Substitutions in a minibinder against Chitinimonas acyl-CoA thioester hydrolase

The target was an acyl-CoA thioester hydrolase from Chitinimonas, possibly a single domain of it: MTAAPPLTVDVFAMRWGDMDALGHLNNTLYYRFCEEARVNWLARHGWGVALSGGSGPILAASSCQFRQPLVYPCAVRVETFVKQIGNRSFTLAHRLSRDDAPEQTAAEAEAVIVWCDYTSGSALPLPDTLRAQLSGAPA

The starting minibinder was: SGELEEEYEEAVEELEELLEEYEEEGLPEFALRAKVILDFVEDLYEEIMEGGESEEAEADKEILMSILEMRKKNGFRNLIENQPFI

The predicted pose of the binder on its target:
Amino acid sequence: MTAAPPLTVDVFAMRWGDMDALGHLNNTLYYRFCEEARVNWLARHGWGVALSGGSGPILAASSCQFRQPLVYPCAVRVETFVKQIGNRSFTLAHRLSRDDAPEQTAAEAEAVIVWCDYTSGSALPLPDTLRAQLSGAPA
Amino acid sequence: SGELEEEYEEAVEELEELLEEYEEEGLPEFALRAKVILDFVEDLYEEIMEGGESEEAEADKEILMSILEMRKKNGFRNLIENQPFI
């Protein structure tokens, strides 16, 4: 991993009910926080995520490596990095931590996002504006 | 090489089975997701085989290898049914 700055940073409040029976953040919710970070960034940059838009992103692959449990109360910090930009896809990496201890990685996730036509299911080239935004260029 | 081809064929078979299942059960959002992944994975593989040593083929190979590696950890069924749409 290069030492590039994150694309974005999000902070989410963990809720008490987000813990599983073992008293830790449910493993599925790590993915949900990452989804929220991706949706927030897309929306902020003008990319709708509603299927009525005709084309847009879809998650094609994801993984998460869990390092330390997160326990309520906790503000969850999600740093998002661009790992790779393809012709029709981009790969994001997420680093999750407690906001009050951001140096202590709790989890690391990756996601491959494909740009597609929602009717046909065909992959489409990334819009030029989106490619520029992922690269950190001004819009 | 043969390891990439074998993993690719397994992934395609899994996705084809899932797509058929979701279509039969009337689960259109799952079916869309399976179709997108299947078509994208197949397109990548074809471009890799046709592109030889081009920069584009190498980038496609990296993306495909990432998808296949993540599949080993989280399988396509879990991805489609339990993980976020985006």
């Amino acid at each position: 991993m290069t030492a590039a700055p994150p694309l974005t940073v999000d902070v989410f409040a963990m809720r008490w009910g987000d813990m599983d029976a073992l008293g830790h953040l449910n493993n599925t919710l790590y993915y949900r926080f990452c989804e929220e970070a991706r949706v927030n960034w897309l929306a902020r940059h003008g990319w709708g995520v509603a299927l009525s838009g005709g084309s847009g992103p879809i998650l094609a692959a994801s993984s998460c490596q869990f390092r330390q449990p997160l326990v309520y109360p906790c503000a969850v910090r999600v740093e998002t990095f661009v790992k790779q930009i393809g012709n029709r896809s981009f790969t994001l990496a997420h680093r999750l931590s407690r906001d009050d201890a951001p140096e202590q990685t709790a989890a690391e996730a990756e996601a491959v996002i494909v740009w597609c036509d929602y009717t046909s299911g065909s992959a489409l080239p990334l819009p030029d504006t989106l490619r520029a935004q992922l690269s950190g260029a001004p819009a | 090489s043969g390891e990439l081809e074998e993993e690719y064929e397994e992934a395609v078979e899994e996705l084809e089975e899932l797509l058929e299942e979701y279509e039969e059960e009337g689960l259109p959002e799952f079916a869309l997701r399976a179709k997108v992944i299947l078509d994208f994975v197949e397109d990548l593989y074809e471009e890799i085989m046709e592109g030889g040593e081009s920069e584009e083929a190498e980038a496609d190979k990296e993306i495909l290898m990432s998808i296949l590696e993540m599949r080993k950890k989280n399988g396509f069924r879990n991805l489609i049914e339990n993980q976020p749409f985006i």

All structures and binding effects here were predicted by computation, and none was measured.

The first variant changed V to Y at position 36 and E to Y at 47, both in helix 2, and F to I at loop position 85. V36 had nestled against the target's I58, V114, C116 and G121, E47 had paired with its R88, and F85 had touched its L51, I58 and Y118. In silico, the variant had lower affinity than the parent sequence, meaning the best design so far. Y36 turned toward the target's Y118, I85 lost that residue, and the salt bridge disappeared. Poorer nonpolar fit was a plausible cause.

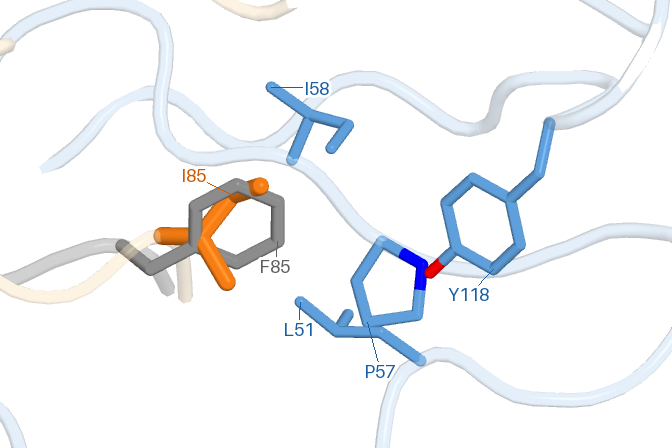
F to I at binder position 85 near target L51, I58 and Y118, with the old side chain gray, the new one orange and target residues blue. Only one of the repeated predictions is pictured each time, with dashes for its possible hydrogen bonds; the text counts only contacts that most of the models share.

Next came K to A at position 35 (helix 2), N to R at 74 (helix 3) and F to D at 85. K35 had hydrogen-bonded to the target's S120 backbone and N74 to its Y31 and S62, while F85 shared a backbone bond with its L59. Computationally, this binder bound far less favorably than the parent sequence. Of these bonds, only the one to Y31 survived. D85 abandoned the nonpolar patch, which likely suited a carboxylate poorly.

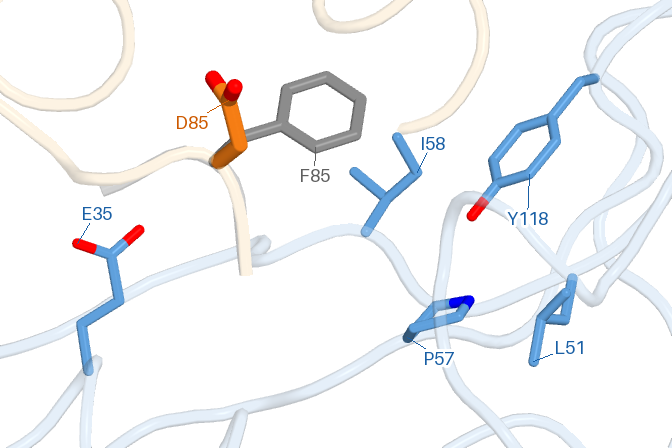
F to D at binder position 85, with target E35, L51, I58 and Y118.

Another variant combined F to R at position 40 and D to L at 43 (helix 2) with F to V at 76 (helix 4). F40 had lain against the target's R88, S89, V114 and A123, D43 had paired with R88, and F76 had grazed A60. I'd call it a heavy loser for predicted binding. No reliable pose emerged, perhaps because a positive charge replaced an acidic partner beside the target's R88.

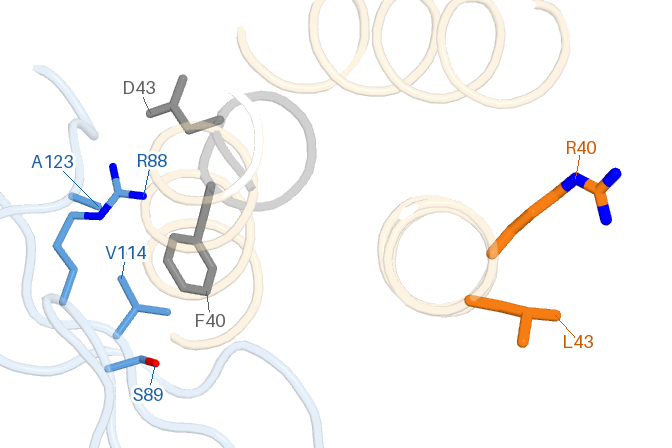
F to R at binder position 40 and D to L at 43, laid onto the earlier pose, near target R88, S89, V114 and A123.

L to I at position 32 altered a helix 2 residue resting on the target's Y118. Relative to the parent sequence, it was predicted to bind about the same. I32 made no consistent contact, suggesting that the leucine contributed little.

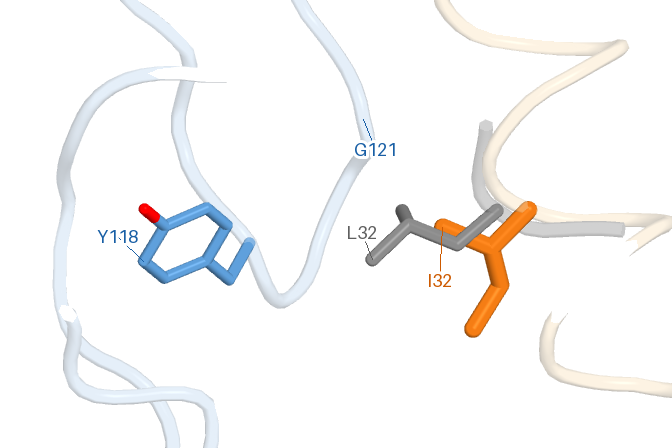
L to I at binder position 32, with target Y118 and G121.

Helix 2 then received R to M at position 33, F to K at 40 and E to S at 47. R33 had leaned on the target's I58, while F40 and E47 both met its R88. In silico, affinity fell sharply. The complex could not be modelled with confidence. A positive charge at 40 was again a suspect, though it was not tested alone.

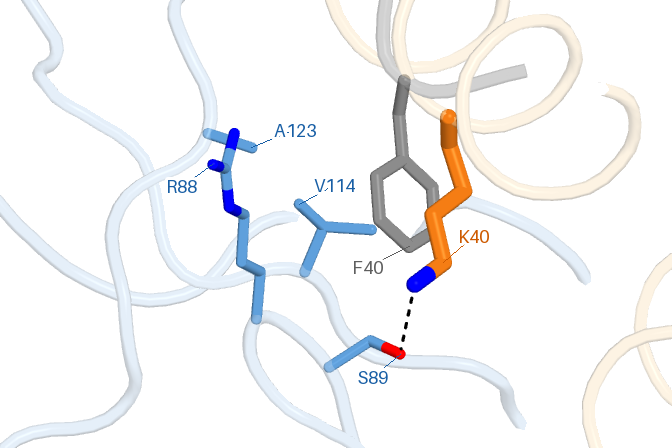
F to K at binder position 40, with target R88, S89, V114 and A123.

L to Q at position 32 revisited the contact with the target's Y118. Computationally, this binder bound comparably to the parent sequence. Q32 hydrogen-bonded to the Y118 backbone, so the position seemed to accept polar side chains too.

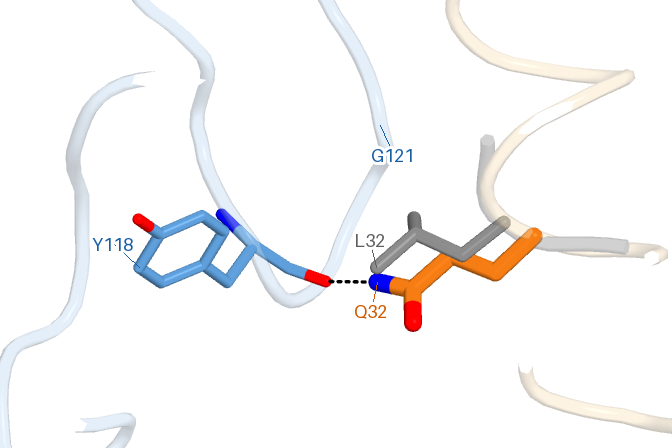
L to Q at binder position 32, with target Y118 and G121.

E to Q at position 47 neutralized a salt-bridge partner of the target's R88. I'd call it neutral for predicted binding. Q47 had no lasting target contact. The bridge appeared dispensable, so its loss was unlikely to explain the earlier declines.

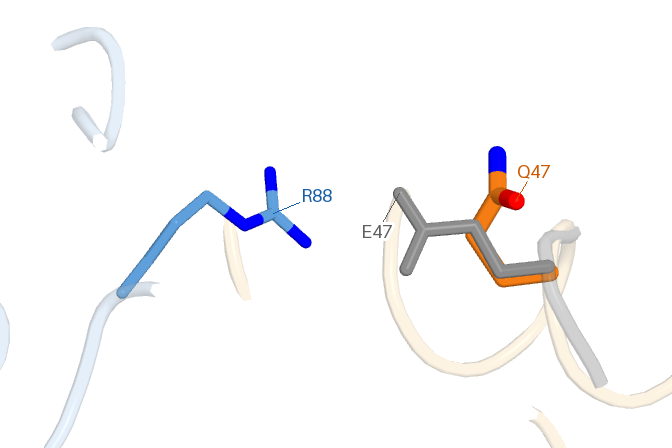
E to Q at binder position 47, with target R88.

The next variant carried R to S at position 33, F to M at 40 and P to W at loop position 84. R33 had touched the target's I58, F40 its patch around V114, and P84 its helical residues Y31, R32 and E35. Relative to the parent sequence, it was predicted to bind far worse. S33 only skimmed I58, M40 lost S89 and A123, and W84 kept just E35. Thinner packing at all these sites may have added up.

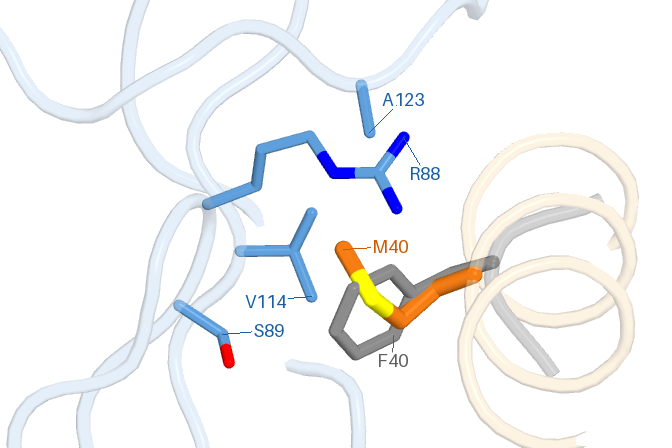
F to M at binder position 40, with target R88, S89, V114 and A123.

K to L at position 35 came with E to D at 62 (helix 3) and I to D at the terminal position 86. K35 and E62 had hydrogen-bonded to the target's S120 and Q84, while I86 had met its R38, V39, V49 and P57. In silico, affinity was essentially unchanged. The hydrogen bonds went, D86 shifted to the target's L51, and binder Q83 reached its L59. The terminus seemed able to rearrange at little cost.

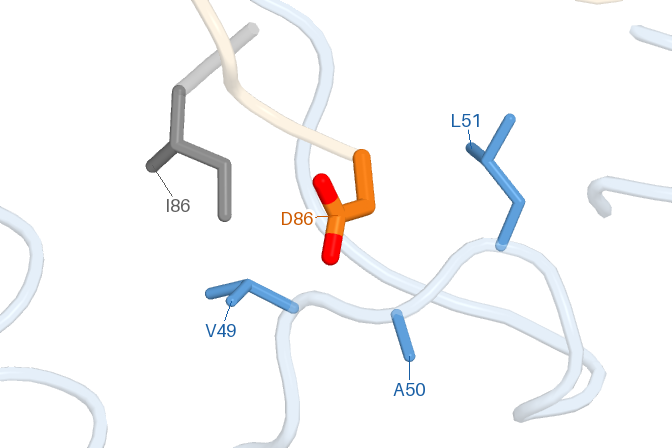
I to D at binder position 86, with the old binder laid onto the new pose, near target V49, A50 and L51.

E to V at position 29, R to K at 33 and V to L at 36 all fell in helix 2. E29 had brushed the target's L51, R33 had touched I58, and V36 had sat between I58, V114, C116 and G121. Computationally, this binder bound much less favorably than the parent sequence. V29 made no stable contact, K33 gained a bond to the target's L59 backbone, and L36 lost V114. These modest shifts did not explain so large a drop.

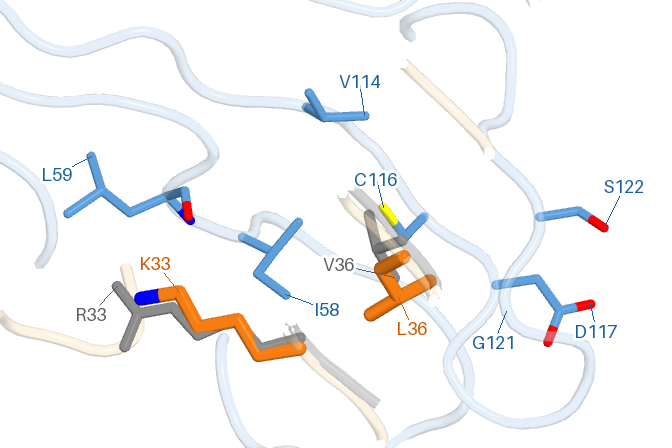
V to L at binder position 36 and R to K at 33, near target I58, L59, V114, C116 and G121.

I to N at position 63 replaced a helix 3 residue lying against the target's Q84. I'd call it a loser for predicted binding. N63 hydrogen-bonded to the target's Q84, S89 and T91, but binder I67 and M70 lost strand contacts. The new bonds may not have repaid the cost of stripping water from an amide.

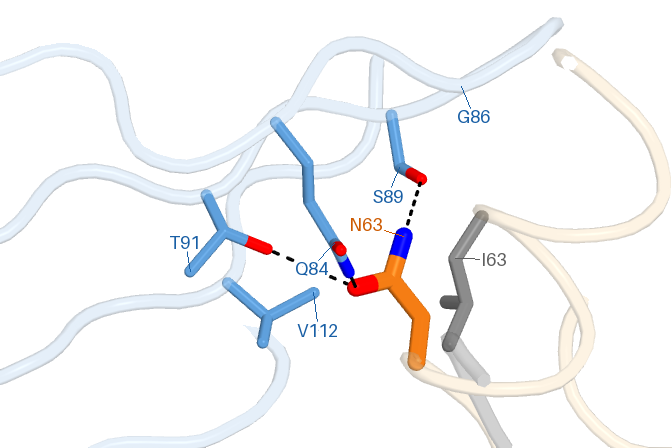
I to N at binder position 63, with target Q84, S89, T91 and V112.

A to I at position 59, also in helix 3, enlarged a residue that scarcely reached the target's Q84. Relative to the parent sequence, it was predicted to bind better. I59 settled against Q84, probably burying surface that alanine left open. This variant became the parent sequence.

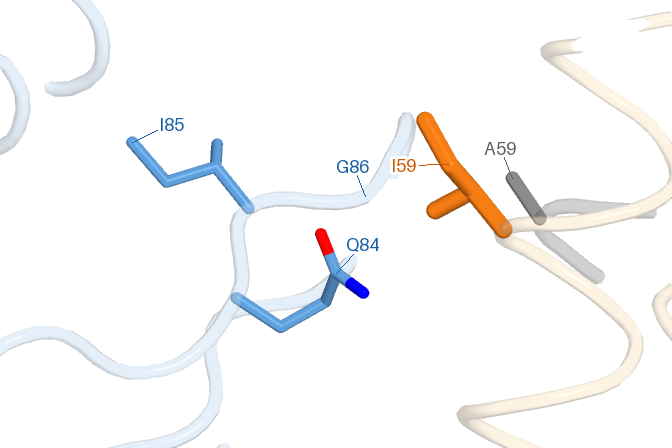
A to I at binder position 59, with target Q84, I85 and G86.

I to V at position 37 (helix 2), F to H at 40 and I to L at 86 followed. I37 had touched the target's A60, F40 the V114 patch, and I86 the area around V39. In silico, affinity held about level. V37 and L86 kept most contacts, while H40 stayed on the patch and hydrogen-bonded to the target's S89. A flat ring may be what that site needs.

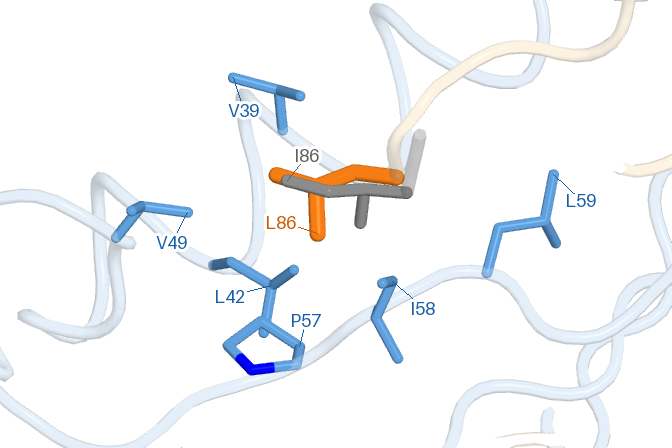
I to L at binder position 86, with target V39, V49 and P57.

Another variant joined D to N at position 39 (helix 2), I to T at 63 and Q to E at loop position 83. D39 had bonded to the target's A123 backbone, I63 had touched Q84, and Q83 had met Y31 and S62. Computationally, it bound on a par with the parent sequence. N39 switched to the target's G121 backbone, E83 kept the same partners, and T63 made only light contact. Threonine, branched like isoleucine, may have suited 63 better than asparagine.

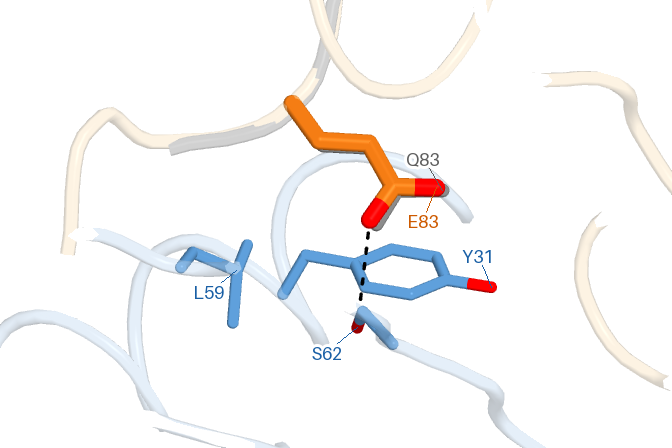
Q to E at binder position 83, with target Y31, L59 and S62.

N to E at position 74 accompanied F to V at 76 and P to D at 84. N74 had bonded to the target's S62 backbone, F76 had grazed A60, and P84 had rested on Y31, R32 and E35. I'd call this variant a loser for predicted binding. E74 bonded to the target's Y31 instead, and V76 lost contact. D84 paired with R32 but sat near E35, where repulsion may have offset the gain.

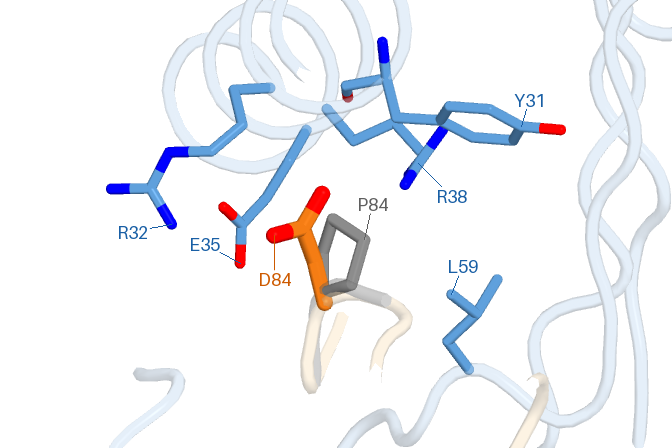
P to D at binder position 84, with target Y31, R32 and E35.

E to I at position 62 replaced a hydrogen-bond partner of the target's Q84. Relative to the parent sequence, predicted binding was about the same. I62 hardly reached Q84, suggesting that the bond had been worth little.

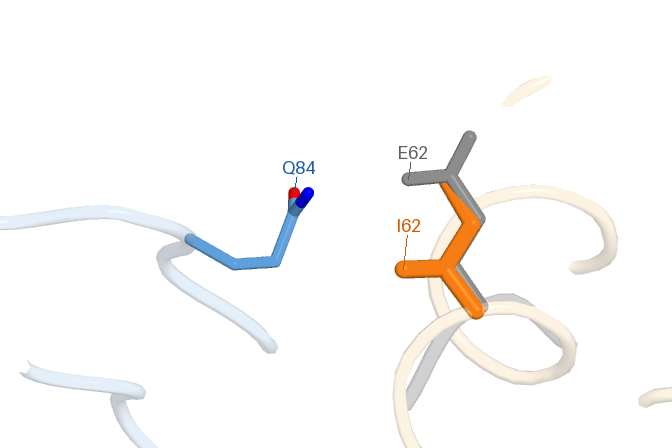
E to I at binder position 62, with target Q84.

V to E at position 36 came with E to W at 47 and I to F at 86. V36 had occupied the target's I58 and C116 patch, E47 had paired with R88, and I86 had touched V39, V49 and P57. In silico, affinity dropped steeply, and no dependable pose was found. Burying a charge at 36 was a likely cause, though the added bulk elsewhere could have contributed.

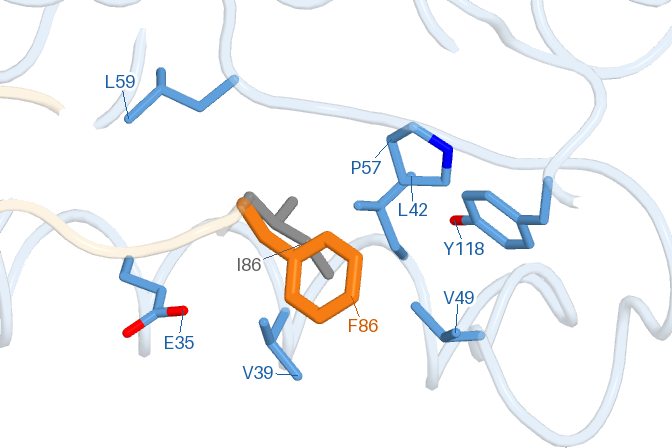
I to F at binder position 86, with target V39, V49 and P57.

D to N at position 39 returned with M to V at 70 (helix 3) and L to F at 79 (helix 4). D39 had bonded to the target's A123 backbone, M70 had spanned A61, S62, E110 and V112, and L79 had covered L59 through A61. Computationally, this binder bound more favorably than the parent sequence and replaced it. N39 again bonded to the target's G121, V70 kept only A61, and F79 extended to S62. The smaller valine may have made room for the ring along the strand, but no substitution was isolated.

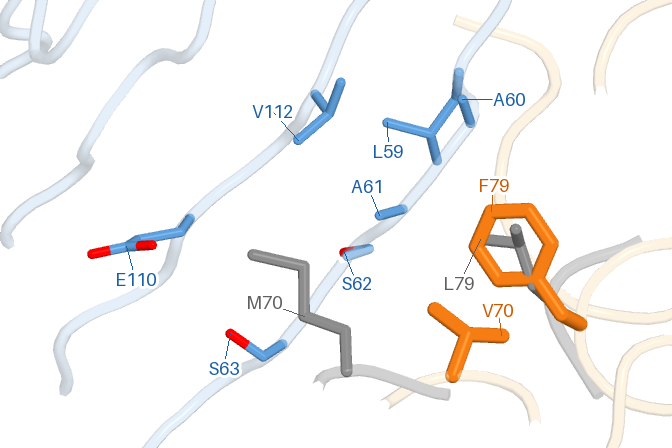
L to F at binder position 79 and M to V at 70, with target L59, A60, A61, S62, E110 and V112.

That variant was the best overall, with a confidently modelled interface and far better predicted binding than the start. It carried N39, I59, V70 and F79: SGELEEEYEEAVEELEELLEEYEEEGLPEFALRAKVILNFVEDLYEEIMEGGESEEAEIDKEILMSILEVRKKNGFRNFIENQPFI

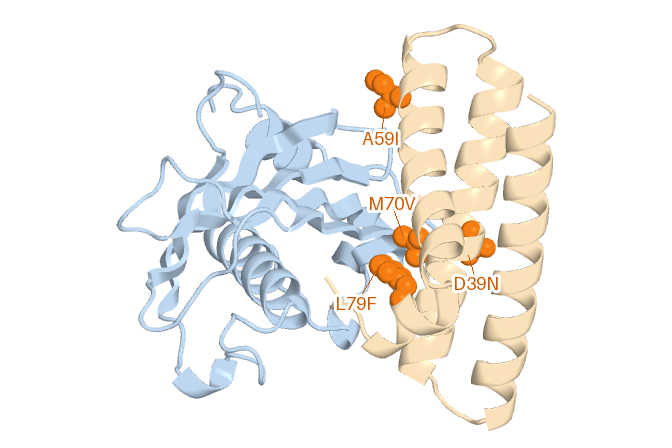
The final complex, with the target pale blue, the binder pale orange and side chains differing from the start as orange spheres.

The predictions favored nonpolar coverage of the target's I58 to S62 strand and the patch around V114 and C116. On the binder, that meant a compact valine at 36, a ring at 40, proline at 84 and phenylalanine at 85, though these preferences came from combined substitutions. Isoleucine at 59, against the target's Q84, was the only gain shown alone, while F79 was favored together with V70 and N39. Binder positions 32, 47, 62 and 86 tolerated change. The predictions argued against asparagine at 63 and, less directly, against replacing R33, placing positive charge at 40, or putting acids at 36, 84 or 85. Extra hydrogen bonds or salt bridges did not reliably improve predicted binding where packing was lost.